# Side-chain replacements in a minibinder against bacterial single-stranded DNA-binding protein

The target is a bacterial single-stranded DNA-binding protein.

Target sequence: MVYVAAETNIRYKGEAMNNCMLTGYLYDDPTIERDEYSEYCEFTLITYEYVRNKKGKKKRYPTYLRLRAWDSGGRTIAKLGREGMKITVNASARNMEPEDDSVIIFRVNQFDFGCLDKE

Starting binder sequence: GKELKKVIKLYNEANNILVKATDLYDKAKAKGDKKELKKARKVFSALATVYQLADQAFEEAKKGSSSFSSSSAKYKVKIMKEKLKEAKSILQ

Modelled complex:
């Protein structure tokens, strides 16, 4: 189940919200990435949308989201996360690079490894 | 304190189980053994709870004795023990 931020900031004048709840499965084993200044865990989350077609049949469409987790949370995900595991993430959408708004990643704020039955 | 020593002991036990779970996962993945992969994933999930509780206890201890509640630590130790027992049972 994928949560998209359903709340709008229209009711809260001048305030913006950037917070997503995402539940899905690890597409691959998470990896630790390092640069000169930081260490983070990077992984892809498969989420599903269920949409009815014109004949009323329910279809499942995958979406592949790129996530990054810093600090101790990132080390935990890299240590314990494996392809096929279910994970629920509270995340913020971010430009991959400050100057490049064409690629969005999700920064993990909090996570929980839930039920692990992928089937 | 006394509860922190228990947390450290359980944390170290989790490290040993993690080695076993990793070996199980790697072998199952190479064989395409879905049943064994599911078992390994369940162990990783149980270990995640242990490590998260251990990290919380370590952070509370770093903030000093006023932040580190004995009753909170006892509860964390209890849950950590339960999850490690679960993980060991799966690996048998």
């Amino acid at each position: 189940m994928v949560y998209v931020a359903a709340e709008t900031n229209i009711r809260y004048k001048g305030e913006a919200m950037n917070n997503c709840m995402l539940t899905g499965y690890l597409y691959d084993d998470p990896t630790i990435e390092r640069d000169e200044y930081s260490e983070y865990c990077e992984f892809t989350l498969i989420t599903y949308e269920y949409v009815r077609n014109k004949k009323g049949k329910k279809k499942r469409y995958p979406t592949y989201l790129r996530l990054r987790a810093w600090d101790s949370g990132g080390r935990t995900i890299a240590k314990l996360g494996r392809e096929g595991m279910k994970i629920t993430v509270n995340a913020s959408a971010r430009n991959m690079e400050p100057e490049d708004d064409s690629v969005i990643i999700f920064r993990v704020n909090q996570f929980d490894f839930g039920c692990l039955d992928k089937e | 304190g006394k509860e922190l020593k228990k947390v450290i002991k359980l944390y170290n036990e989790a490290n040993n189980i993690l080695v076993k779970a990793t070996d199980l996962y790697d072998k199952a993945k190479a064989k395409g053994d879905k049943k064994e992969l599911k078992k390994a994933r369940k162990v990783f999930s149980a270990l995640a709870t242990v490590y998260q509780l251990a990290d919380q206890a370590f952070e509370e201890a770093k903030k000093g004795s006023s932040s580190f509640s004995s009753s909170s630590a006892k509860y964390k130790v209890k849950i950590m023990k339960e999850k490690l027992k679960e993980a060991k049972s799966i690996l048998q």

All structures are computed, and every effect described reflects how a predicted interface is rated, not a measurement.

## The helix 2 face and its rim

Trial 1 introduces K38Y/K42P into binder helix 2, and predicted affinity is essentially unchanged. Lys38 gives up a salt bridge to target Glu119, and Lys42 a marginal contact with target Leu116 and Asp117. Neither new residue contacts the target steadily, and the pose shifts. These rim contacts appear dispensable, and the starting design remains the template.

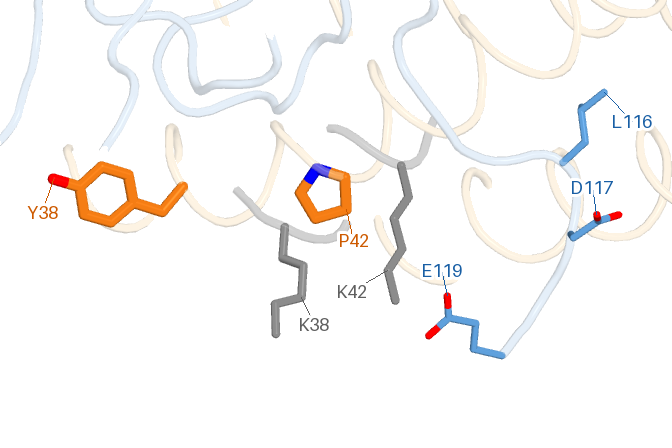
K42P and K38Y near target Leu116, Asp117 and Glu119, with old side chains in gray, new ones in orange and target residues in blue. Here and below, any dashes link polar atoms that lie close in one sampled model; the text goes by what most predictions agree on, which may be fewer bonds.

With Y25H/F44S, trial 2 is predicted to bind much more weakly. In the template, Tyr25 of helix 1 hydrogen-bonds to target Asp29 and lies against Asp29 and Arg82, while Phe44 of helix 2 covers target Leu80, Arg82 and Met85. The variant has no reliable pose. A small, polar serine probably leaves that largely nonpolar patch uncovered, although His25 may share the responsibility.

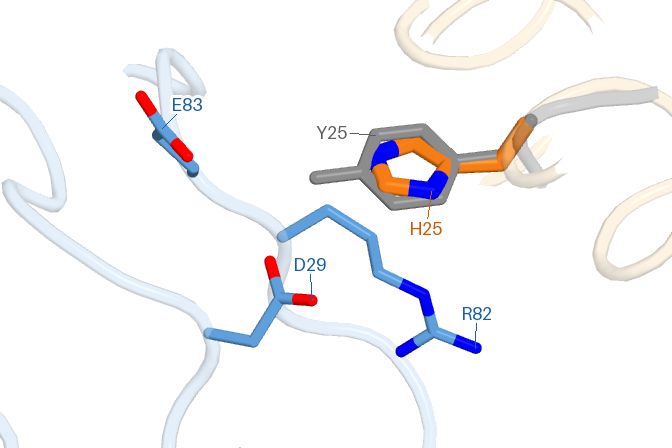
Y25H near target Asp29, Arg82 and Glu83, with the variant superimposed on the template's pose.

Trial 3 combines G1N/R41F/Q52N, and predicted affinity rises. Arg41 hydrogen-bonds to the backbone of target Glu83 and touches Gly84 and Met85; Phe41 keeps only the latter two contacts, plausibly a good setting for a flat, nonpolar ring. Asn52 grazes target Thr76 and Phe111, and residue 1 stays out of contact. Binder Leu18 and Leu47 now reach target Leu80, and binder Asp55 reaches Ser72, while binder Tyr25 and Lys29 release target Asp29. No single replacement can be credited, and all three enter the template.

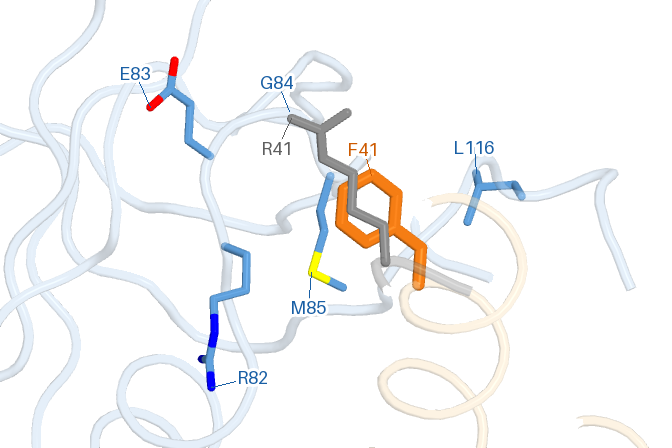
R41F beside target Arg82, Glu83, Gly84, Met85 and Leu116.

In trial 4, F41R/F44R/D55Q lowers predicted affinity sharply. Both phenylalanines over target Met85 are lost, along with the aspartate against target Ser72, and the binder cannot be placed with confidence. The starting design accommodates Arg41, so Arg44 is a likelier cause, bringing positive charge to a site bordered by target Leu80 and Arg82. The effect of Gln55 is unresolved.

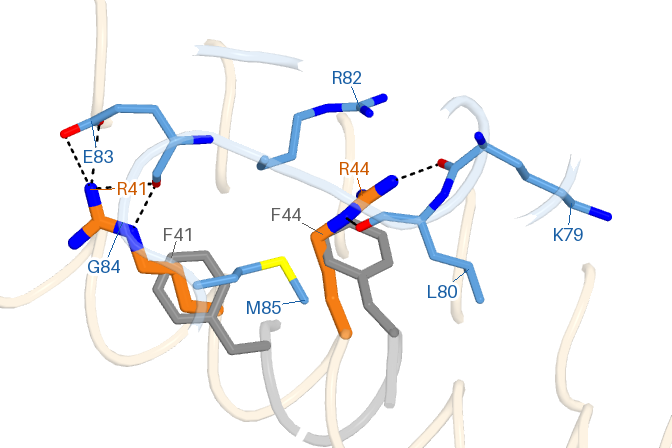
F44R and F41R with target Lys79, Leu80, Arg82, Glu83, Gly84 and Met85.

Trial 5, F41D/F44I, is predicted to bind far more weakly and also yields no dependable pose. Asp41 would put a carboxylate where a ring covers target Gly84 and Met85. Ile44 is hydrophobic, but may lack the reach to span target Leu80, Arg82 and Met85. The template keeps both phenylalanines.

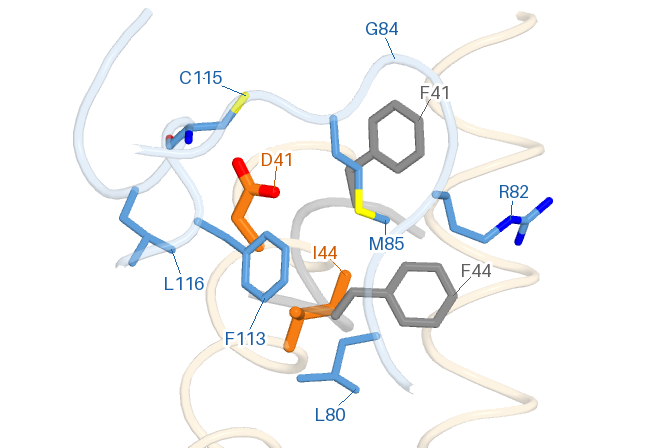
F44I and F41D with target Leu80, Arg82, Gly84, Met85, Phe113, Cys115 and Leu116.

## Around target Phe113 and Leu80

For trial 6, S45A/A48G, predicted affinity rises. Ser45 hydrogen-bonds to the backbone of target Phe113, whereas Ala45 makes a nonpolar contact with that residue. Ala48 rests on Phe113, but Gly48 only brushes it, Thr76 and Leu80. Small residues may let helix 2 sit closer to the target, offsetting glycine's usual cost in a helix. The pair is carried forward.

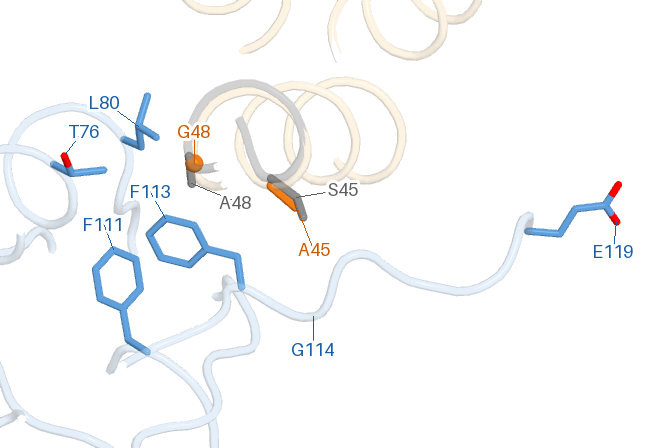
A48G and S45A near target Thr76, Leu80, Phe111, Phe113, Gly114 and Glu119.

Y25E/K42F/A45W, in trial 7, brings a large fall in predicted affinity. Yet Glu25 adds a salt bridge to target Arg82, Phe42 reaches target Leu116, and Trp45 spreads over target Met85 and Phe113 through Leu116, hydrogen-bonding to the Gly114 backbone. Meanwhile, binder Phe41 moves from Gly84 to Arg82, and binder Phe44 loses Met85. The bulky indole may displace these rings, so that new contacts come at the expense of more useful ones.

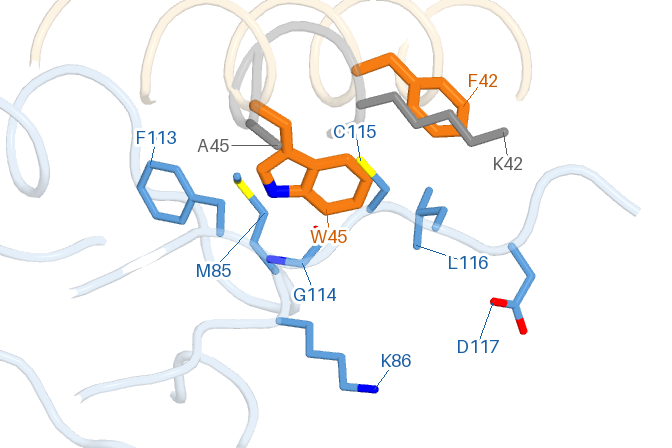
A45W and K42F with target Met85, Lys86 and Phe113 through Asp117.

Trial 8 carries L47A/K83N and is predicted to bind much more weakly. Ala47 still touches target Leu80, as Leu47 does, and binder residue 83 in helix 3 has no steady target contact in either form. The contacts therefore offer little explanation. Alanine may bury Leu80 less completely, or either replacement may disturb the helical bundle.

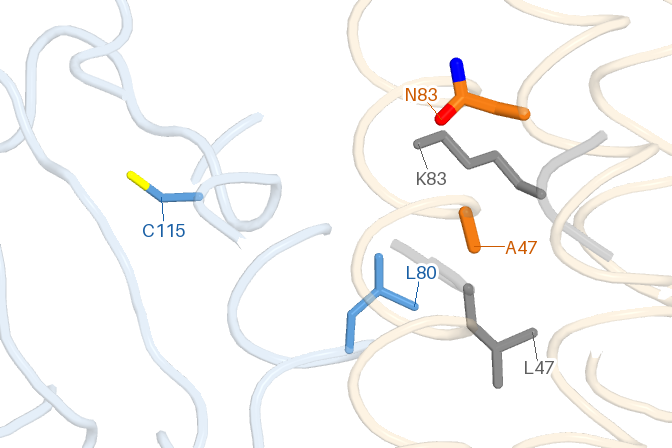
L47A and K83N, with target Leu80 and Cys115.

## The start of helix 2 and the edge near target Ser72 and Lys79

Trial 9 makes L37I/K38L, and the variant is predicted to bind more tightly. Neither position holds a steady target contact before or after, the initial salt bridge from Lys38 having already disappeared from the template. The contacts do not account for the gain, which could be an indirect effect on helix 2. Both replacements join the template.

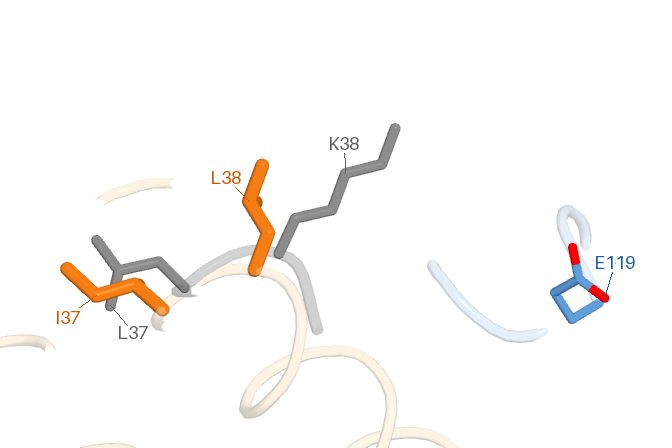
K38L and L37I, with target Glu119.

Predicted affinity holds level in trial 10, D26N/D55N. Asp55 of helix 2 touches and hydrogen-bonds to target Ser72; Asn55 stays against Ser72 but bonds to target Thr76 instead. One hydroxyl partner seems as good as the other. Binder residue 26 makes no steady contact, and the template is retained.

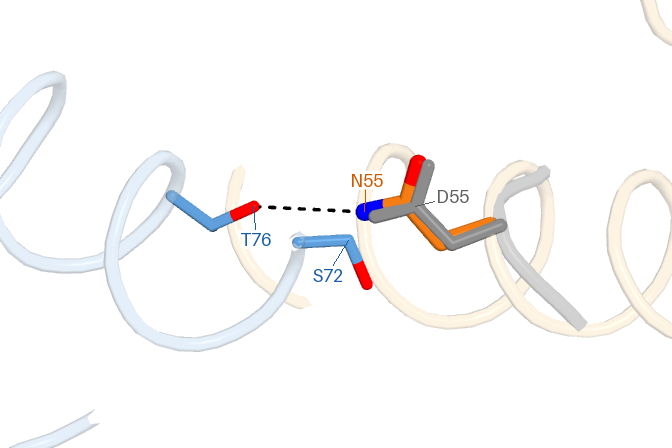
D55N beside target Ser72 and Thr76.

In trial 11, N15D/K74R/M80I leaves predicted affinity about where it was. Asp15 in helix 1, like Asn15, only grazes target Lys79 and forms no salt bridge, while binder residues 74 and 80 in helix 3 remain off the interface. Binder Leu38 gains a contact with target Glu119, and Asp55 loses its hydrogen bond to target Ser72. None of the three is kept.

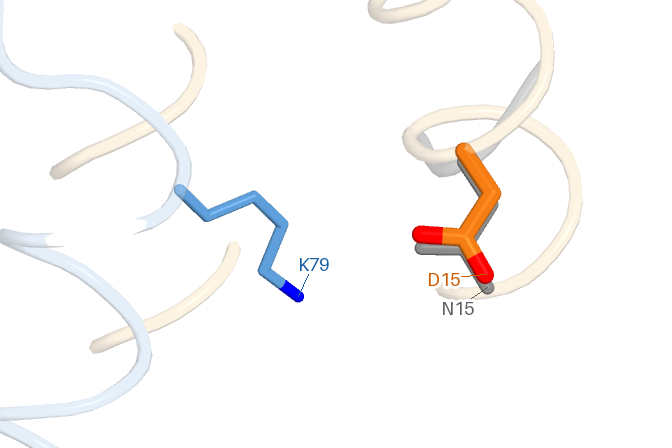
N15D near target Lys79.

## Across the central and outer positions

Trial 12 introduces A45F/L47V/E86Y, and predicted affinity falls steeply. Phe45 extends alanine's contact with target Phe113 to Met85 and Leu116, Val47 still meets target Leu80, and binder Tyr86 has no steady partner. Binder Asp55 no longer rests against target Ser72. The result echoes both Trp45 and Ala47, suggesting too much bulk at 45, too little at 47, or both.

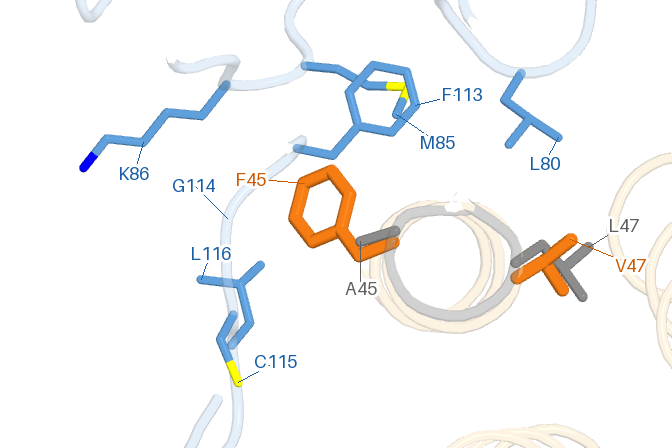
A45F and L47V with target Leu80, Met85, Lys86 and Phe113 through Leu116.

The D55N/V77I variant of trial 13 is predicted to bind about as tightly as the template. Asn55 again moves the hydrogen bond from target Ser72 to Thr76, and binder residue 77 in helix 3 stays out of contact. The template is unaltered.

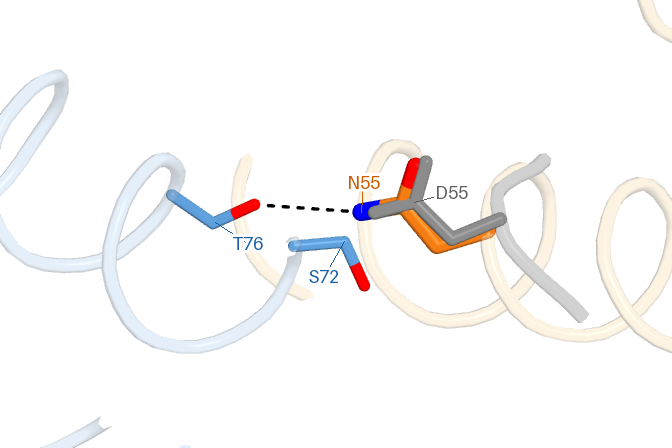
D55N with target Ser72 and Thr76.

Trial 14, N15D/A46L, has no appreciable effect on predicted affinity and is not adopted. Asp15 remains at the fringe of target Lys79, apparently too loosely placed to profit from the opposite charge. Binder residue 46 lies next to interface positions in helix 2, but contacts the target steadily as neither alanine nor leucine.

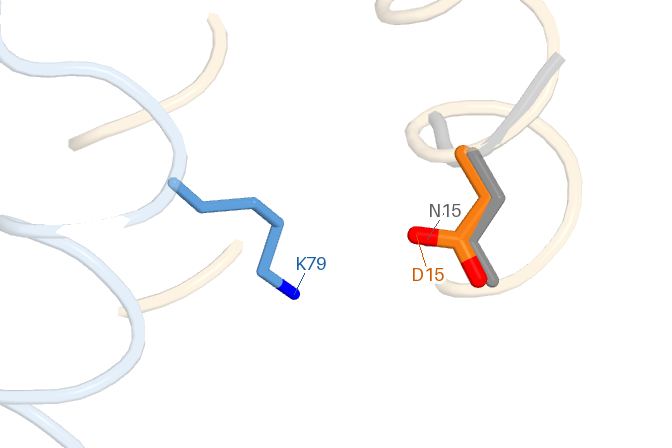
N15D with target Lys79.

With F41R/Y51F/N52Y in trial 15, the binder is predicted to bind far more weakly. Arg41 restores the hydrogen bond to the target Glu83 backbone while still touching Gly84 and Met85, and binder Lys29 forms a salt bridge with Glu83. Phe51 keeps the contacts of Tyr51 with target Lys79 and Leu80 but loses Thr76. Tyr52, like Asn52, lies against target Phe111, and binder Asp55 switches its hydrogen bond from Ser72 to Thr76. The added polar contacts evidently do not compensate, though the loss cannot be assigned to one replacement.

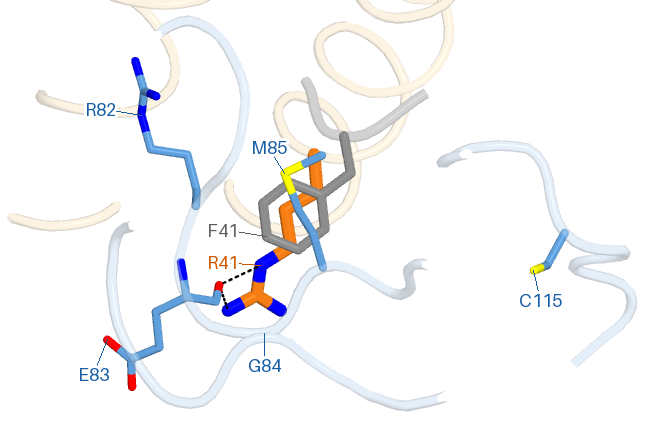
F41R beside target Arg82, Glu83, Gly84, Met85 and Cys115.

Trial 16 pairs D55N/S89K, and predicted affinity stays much the same. Asn55 once more bonds to target Thr76 in place of Ser72, and binder Tyr51 loses its Thr76 contact. Binder residue 89 in helix 3 has no steady target contact. The template stands.

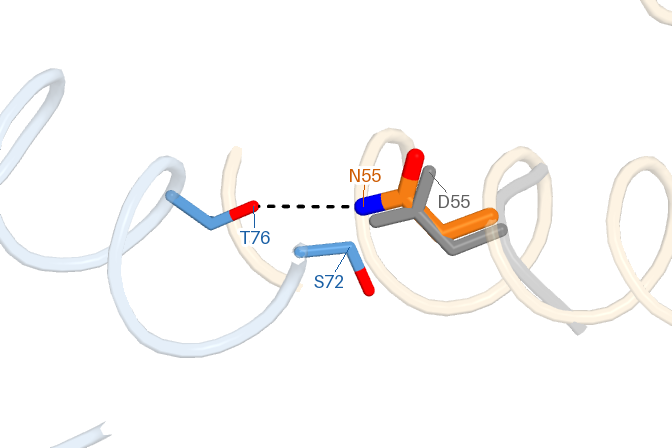
D55N next to target Ser72 and Thr76.

## The interface as a whole

The best design is the template from trial 9, carrying G1N/L37I/K38L/R41F/S45A/A48G/Q52N. It is predicted to bind far more tightly than the starting design, and its interface is modelled with confidence.

Final binder sequence: NKELKKVIKLYNEANNILVKATDLYDKAKAKGDKKEILKAFKVFAALGTVYNLADQAFEEAKKGSSSFSSSSAKYKVKIMKEKLKEAKSILQ

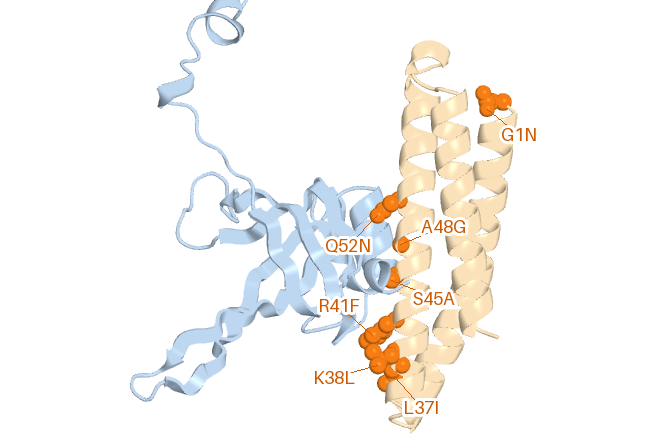
The final complex, with the target in pale blue, the binder in pale orange and side chains that differ from the start as orange spheres.

The predictions favor a largely nonpolar helix 2 face over target Leu80, Met85 and Phe113. On the binder, this means aromatic rings at 41 and 44 around Met85, leucine at 47 against Leu80, and very small residues at 45 and 48 opposite Phe113. Binder Tyr51 covers target Thr76, Lys79 and Leu80, and Asn52 meets Phe111. Helix 1 supports this face with Leu18 on target Lys79 and Leu80, and Tyr25 on Arg82. At binder position 55, aspartate and asparagine serve about equally, bonding to target Ser72 or Thr76.

The predictions disfavor variants that replace binder Phe44, put charge in place of Phe41, introduce large aromatics at 45 or shorten Leu47, although each of these changes occurs only alongside others. Extra salt bridges and hydrogen bonds at the rim appear to be no substitute for a close fit at the nonpolar center.